Mutating a minibinder against a VPLPA-CTERM protein

Our target was a VPLPA-CTERM protein sorting domain-containing protein from Oxalobacteraceae.

Target sequence: MKKLFCAALLAASFASAAQAEVYNFSYTFGGNGLVIDGSMNGTLHGDLLDDISDVKINFNGNAFSGTLYQAAWNEQTNNWDNTLGAVVSTNAAKNNFVFVDASEPANFHNNYFYFTNNSSIGSEVFAVSYSRGDIALDNPANAHGGWSLAVSPVPEPAGGAMLLAGLGLMGVLARRRRM

Starting minibinder: DEDVEELEELVEAFAEVDDDSDETEELIDQIIEAASRIAKRNPGLARLYKQLVLGLEFLREQLRDFRADPSNRERYRRAKKAMLEILRDFIRRA

Predicted starting complex, target first:
């Protein structure tokens, strides 16, 4: 696995101008401390991800399954609209998305993660894990958690980079102990 | 507001019913209806109302799973507790 990271590192370096990168994201709910974390492919333009694909989400350790339905909230229709696509940003105030592990946005048998911003009521963040019975909501009346979206570290070869780092650390530790 | 007072009473009743009460699904339906009337008069609550409906339908399914298999009781209780806090937040905003 980590040797594949070195190959991905080189590919990402060469493709930084032309190809999608993997982004890691996380959100911790301020009200109950449950955590969303995951990754997605996308091309960052300014602070917005374009061409989002391969979205993977965990809520409180429960992975969403399959290809996720994605949409943005359309204020004109007061409904989710997948023709707009998810709007994902390094700036939480610009987020407008729902991801659902189903073919449609509103199904009570599904896991979903919802993050929008509304000038009237501020950010709303909502997540459900059906199989776990987990549900969480943040809004301006609750303490807000933190949103993080950052390019995934370019992986290093697991054997090579980890070995060199490990040998370096062990060498330093060994010298300190002998001193 | 008469709708807000009704919703408060429904949420209190919902909080107090036994886990396996036959009345729970009707209370969920009544809560959705009352919240709908509030949301129709307050466009700023439309999105939160949609999320409440999704959350309450999720809770309904957790209830049905609990009825079919009692080992799911704590899962249902956690979901109900979370929905009660969300419903109280909706009431505060209304």
């Amino acid at each position: 696995m980590k040797k594949l990271f070195c190959a991905a590192l080189l590919a990402a370096s060469f493709a930084s101008a032309a190809q999608a990168e993997v982004y890691n994201f996380s959100y911790t709910f301020g009200g109950n401390g449950l955590v969303i974390d995951g990754s997605m492919n996308g091309t960052l333009h300014g602070d917005l991800l374009d061409d989002i694909s391969d979205v993977k989400i965990n809520f409180n350790g429960n992975a969403f399954s399959g290809t996720l339905y994605q949409a943005a909230w359309n204020e004109q229709t007061n409904n989710w609209d997948n023709t707009l696509g998810a709007v994902v940003s390094t700036n939480a105030a610009k987020n407008n998305f729902v991801f659902v592990d189903a073919s449609e946005p509103a199904n009570f048998h599904n896991n979903y993660f919802y993050f929008t911003n509304n000038s009237s009521i501020g950010s709303e963040v909502f997540a459900v894990s059906y199989s776990r019975g987990d549900i969480a909501l943040d809004n301006p009346a609750n303490a807000h958690g933190g949103w993080s979206l950052a390019v995934s570290p370019v992986p290093e070869p697991a054997g090579g980079a980890m070995l060199l780092a490990g040998l370096g650390l062990m060498g330093v530790l060994a010298r300190r102990r002998r001193m | 507001d008469e709708d807000v007072e009704e919703l408060e009473e429904l949420v209190e009743a919902f909080a107090e019913v036994d886990d396996d009460s036959d009345e729970t699904e009707e209370l969920i339906d009544q809560i959705i209806e009352a919240a709908s009337r509030i949301a129709k008069r307050n466009p700023g609550l439309a999105r939160l109302y949609k999320q409440l409906v999704l959350g309450l339908e999720f809770l309904r399914e957790q209830l049905r799973d609990f009825r079919a298999d009692p080992s799911n009781r704590e899962r249902y209780r956690r979901a109900k507790k979370a929905m009660l806090e969300i419903l109280r937040d909706f009431i505060r905003r209304a």

Every structure and binding effect here was predicted by computer, not measured.

The first candidate carried Q51F, in the binder's third helix, where glutamine lay against target Y114 and F126. Predicted affinity rose, and this became the baseline. Phenylalanine kept both partners and probably suited their aromatic rings better, while binder L54 gained contact with target F108 and F126.

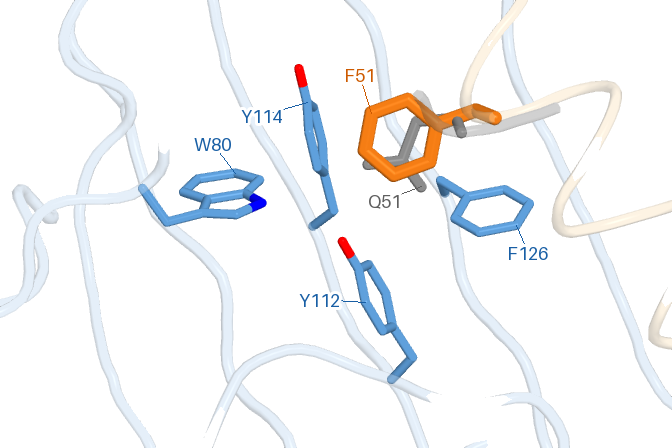
Q51F near target Y114 and F126, with the old side chain gray, the new one orange and target residues blue. Each close-up shows one of several predicted models, with close polar atoms joined by dashes; the discussion ignores those that don't recur across predictions.

Next came F51H, G55A, R78A and I86V. F51 met those same rings and G55 grazed target I135. On helix 4, R78 bonded to target R132 and D134, and I86 touched target L137. Predicted affinity held about level, so the baseline stayed. Histidine added hydrogen bonds to target W80 and Y112, perhaps offsetting the loss of R78's bonds.

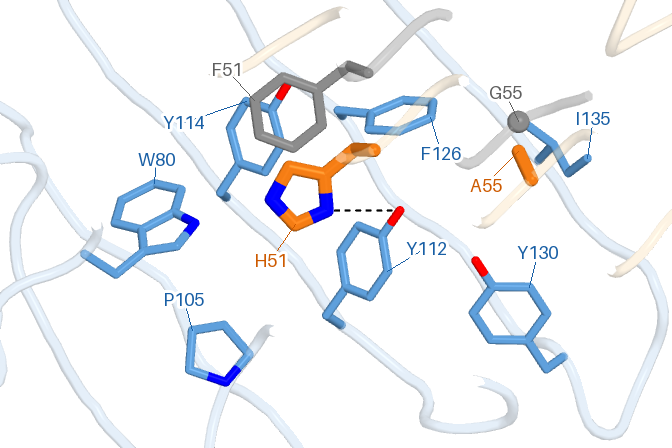
F51H and G55A with target W80, Y112, Y114, F126 and I135.

Another candidate combined G55M, D65F, R75N and E85N. On the target, G55 brushed I135, D65 hydrogen-bonded to Y130, R75 bonded to the S131 backbone, and E85 skimmed G31 and N32. Predicted affinity fell sharply. The binder could not be placed reliably, so lost hydrogen bonds were only a possible cause.

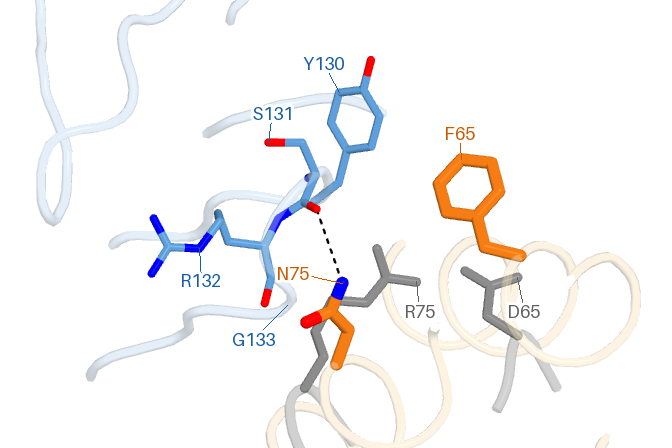
R75N and D65F beside target Y130 through G133.

M83F replaced a helix 4 methionine that rested on target I135. The result was a fall in predicted affinity. Phenylalanine found no lasting contact, suggesting that a flexible chain fitted here better than a rigid ring.

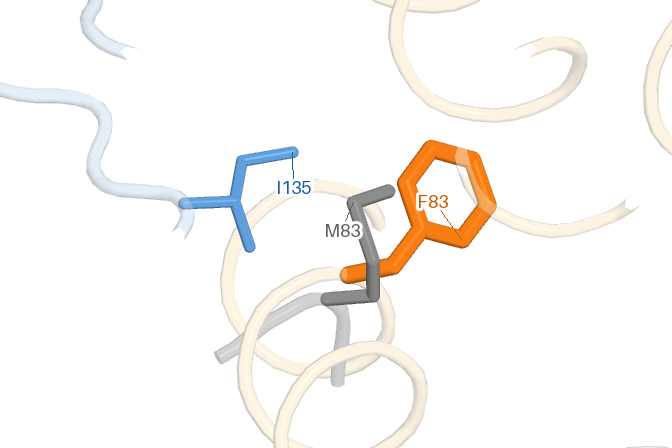
M83F with target I135.

In helix 3, L54P changed a leucine nestled against target F108, Y112 and F126. Predicted affinity fell. The binder shifted, proline touched target H109 instead, and binder E57, F58 and E61 each lost a contact. Proline lacks the backbone hydrogen that helices rely on, and it may have distorted this one.

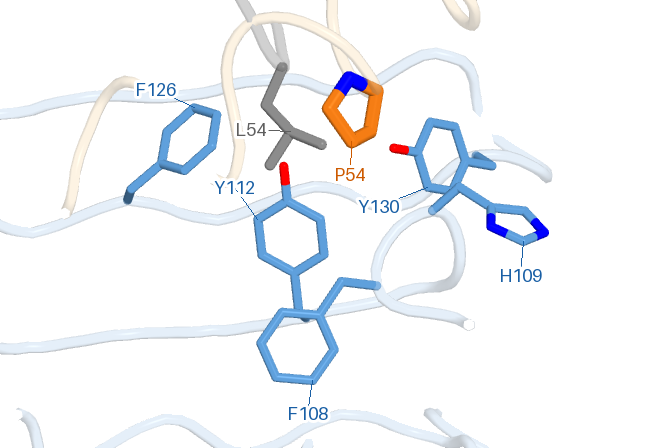
L54P among target F108, H109, Y112 and F126.

E57D, F58P, R75Q and I86V came together. On the target, E57 touched F108, F58 covered V128, Y130, G133 and I135, R75 met S131 through G133, and I86 met L137. There was a steep fall in predicted affinity, with no dependable model of the complex. Trading a large ring for a helix breaker was a plausible cause, though never tested alone.

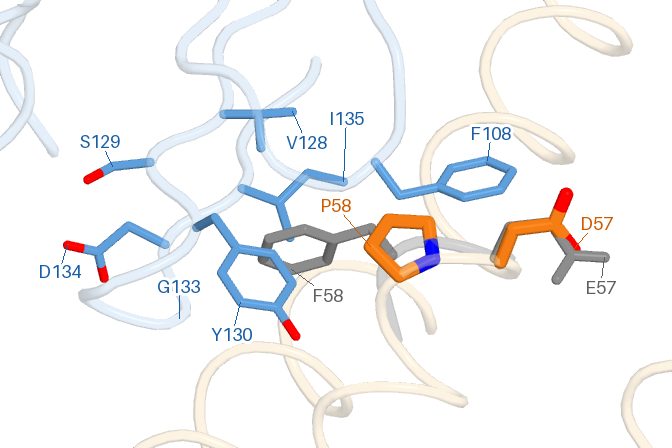
F58P and E57D laid onto the earlier pose, with target F108, V128, Y130 and I135.

R78Q exchanged the arginine that hydrogen-bonded to the backbone of target R132 and formed a salt bridge with target D134. Predicted affinity fell. Glutamine held no stable contact, and binder Q62 and D65 lost their hydrogen bonds to target Y130, so the cost probably came from a loosened polar network.

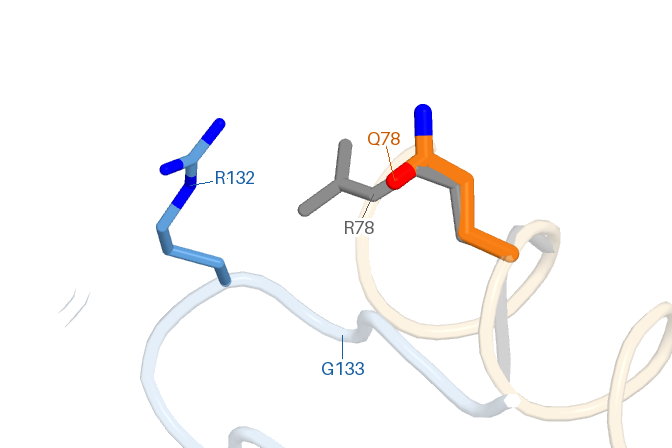
R78Q near target R132 and G133, with the old binder laid onto the new pose.

Back on helix 3, Q62V replaced a glutamine hydrogen-bonded to the backbone of target Y130. Predicted affinity fell a long way, and the binder's position became uncertain. Valine's side chain cannot make that bond and is less comfortable in a helix; either could have mattered.

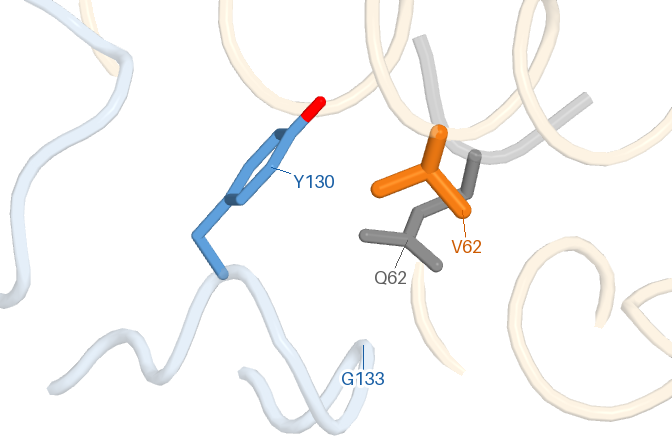
Q62V with target Y130 and G133.

The next candidate carried L48H, R75W, I86F and D89N. On the target, L48 grazed E124 and L137, R75 lay along S131 through G133, I86 touched L137, and D89 just reached N139. Predicted affinity fell. No trustworthy arrangement emerged, leaving no contacts to explain why.

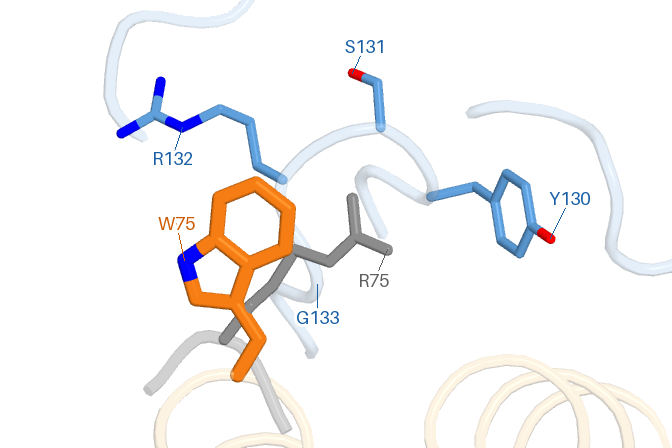
R75W beside target Y130 through G133.

Then came F51L, Q62Y, D65M and R93L. F51 sat on target Y114 and F126, Q62 and D65 bonded to target Y130, and R93 paired with target E124 and touched target N139. A large fall in predicted affinity followed, without a reliable structure. Lost polar bonds may have contributed, as earlier mutations at binder positions 62 and 65 also suggested.

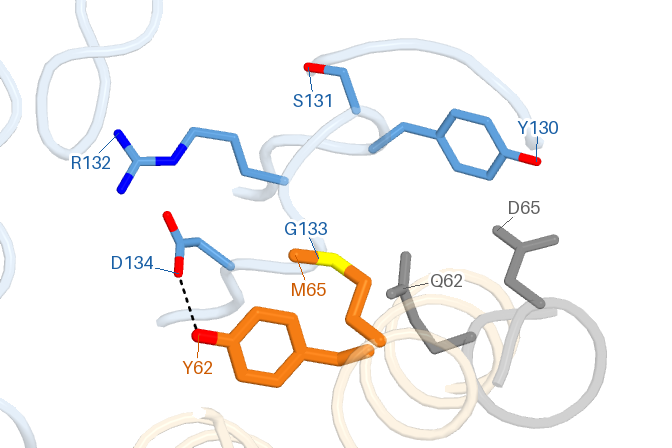
Q62Y and D65M near target Y130 through D134.

R47S shortened a helix 3 arginine that leaned on target W73 and Y114 and hydrogen-bonded to the latter. Predicted affinity rose sharply, and R47S joined Q51F in the baseline. Serine hydrogen-bonded to target E124, binder F51 now also reached target E124 and L137, and binder E61 gained a backbone hydrogen bond with target Y130. Removing the long, charged side chain probably let the helix settle more snugly.

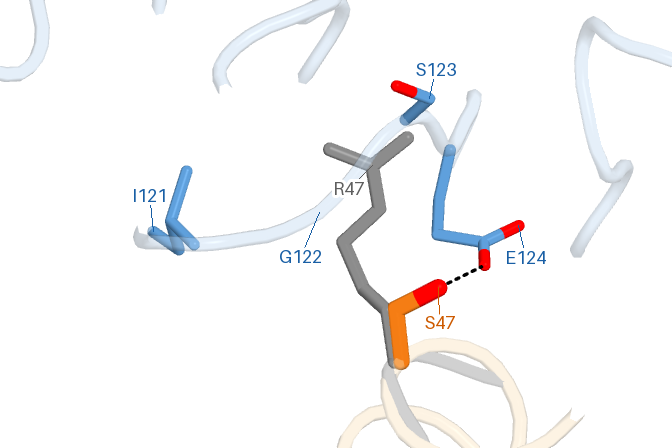
R47S near target I121 through E124, with the old binder laid onto the new pose.

Onto that baseline went S47L, L48A, L54M and A82G. On the target, S47 bonded to E124, L48 touched L137, L54 met F108 and F126, and A82 brushed N32 and I135. Predicted affinity rose, and all four were carried forward. Leucine 47 lay against target I121, G122 and E124, methionine 54 met target Y114 and F126, and binder R93 regained a salt bridge to target E124 that had gone with R47S. Better nonpolar packing may have helped, but no single mutation could be credited.

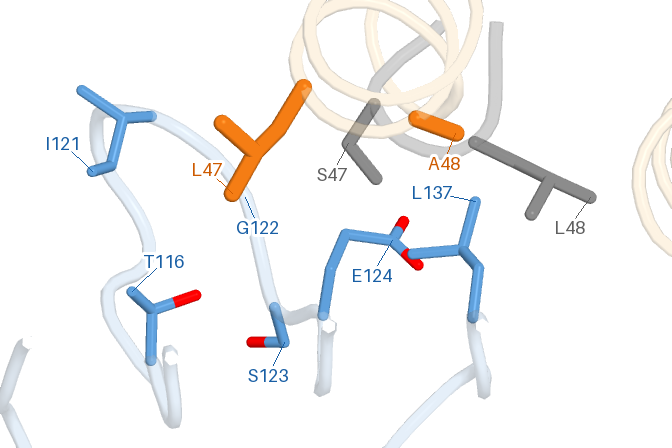
S47L and L48A with target I121, G122, E124 and L137.

N42R altered a binder loop residue with no persistent target contact. Predicted affinity was essentially unchanged, and the mutation was not kept. Arginine found no steady partner either, presumably because it lay too far away.

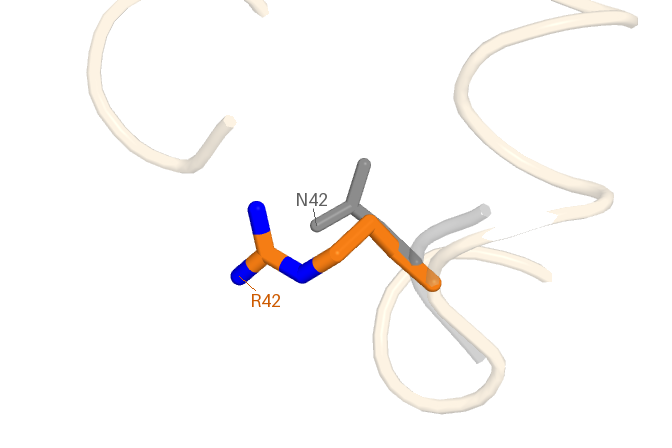
N42R, with no target residue close enough to draw.

R78S returned to the arginine that bonded to the backbone of target R132, now close to that residue's positive charge. Predicted affinity stayed about the same, and the baseline stood. Serine hydrogen-bonded to target D134 and the backbone of target G133. Unlike glutamine on the earlier baseline, it supplied replacement bonds, which may explain why it was tolerated.

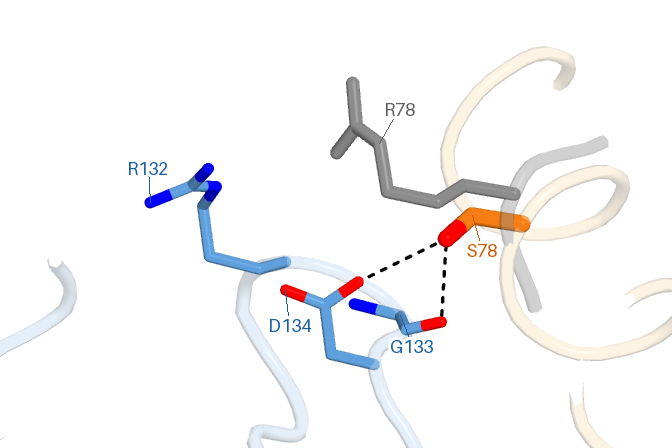
R78S with target R132, G133 and D134.

G55S, R75M, R78L and E85D formed another candidate. On the target, G55 skimmed F126 and I135, R75 rested on S131 and R132, R78 bonded to the R132 backbone, and E85 touched N32. Predicted affinity fell steeply, and the complex could not be modelled with confidence. Two nonpolar replacements may have suited this polar patch poorly, though the other mutations could not be excluded.

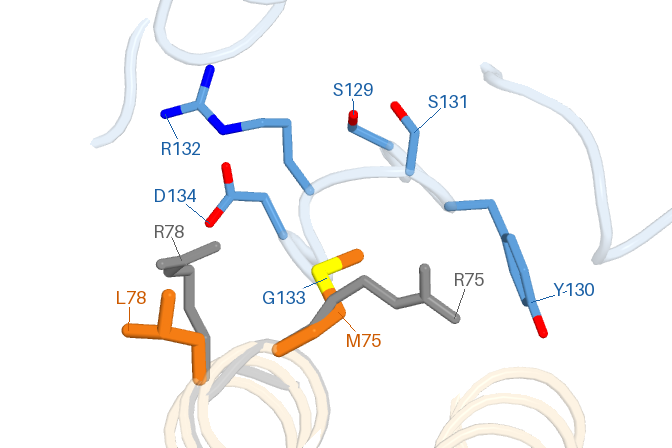
R78L and R75M laid onto the earlier pose, beside target S129 through D134.

The best design therefore carried R47L, L48A, Q51F, L54M and A82G, and its predicted affinity was far above that of the start.

Final sequence: DEDVEELEELVEAFAEVDDDSDETEELIDQIIEAASRIAKRNPGLALAYKFLVMGLEFLREQLRDFRADPSNRERYRRAKKGMLEILRDFIRRA

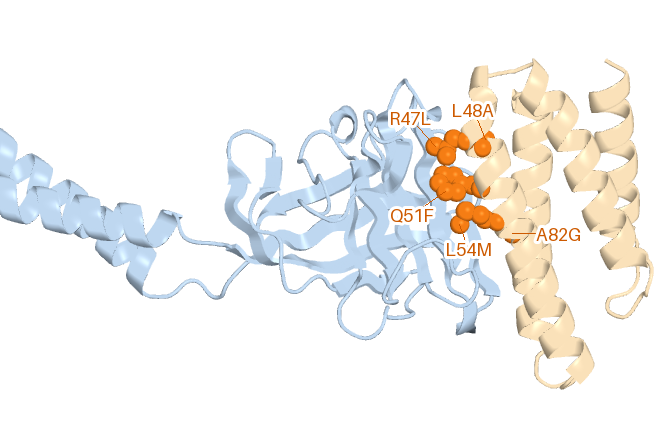
The final complex, with the target pale blue, the binder pale orange and mutated side chains as orange spheres.

So what did this target want? On binder helix 3, the predictions favored phenylalanine at 51 and leucine or methionine at 54, facing the aromatic patch around target F126, with serine or leucine rather than arginine at 47. They favored designs that kept F58 across target V128 and I135, and the hydrogen bonds from E61, Q62 and D65 to target Y130.

On helix 4, they favored flexible methionine at 83 and a side chain at 78 that could bond to target R132 through D134, with R75, I86 and R93 retained. They disfavored proline in helix 3, valine at 62, glutamine at 78, phenylalanine at 83, and combinations that replaced several polar contact residues at once.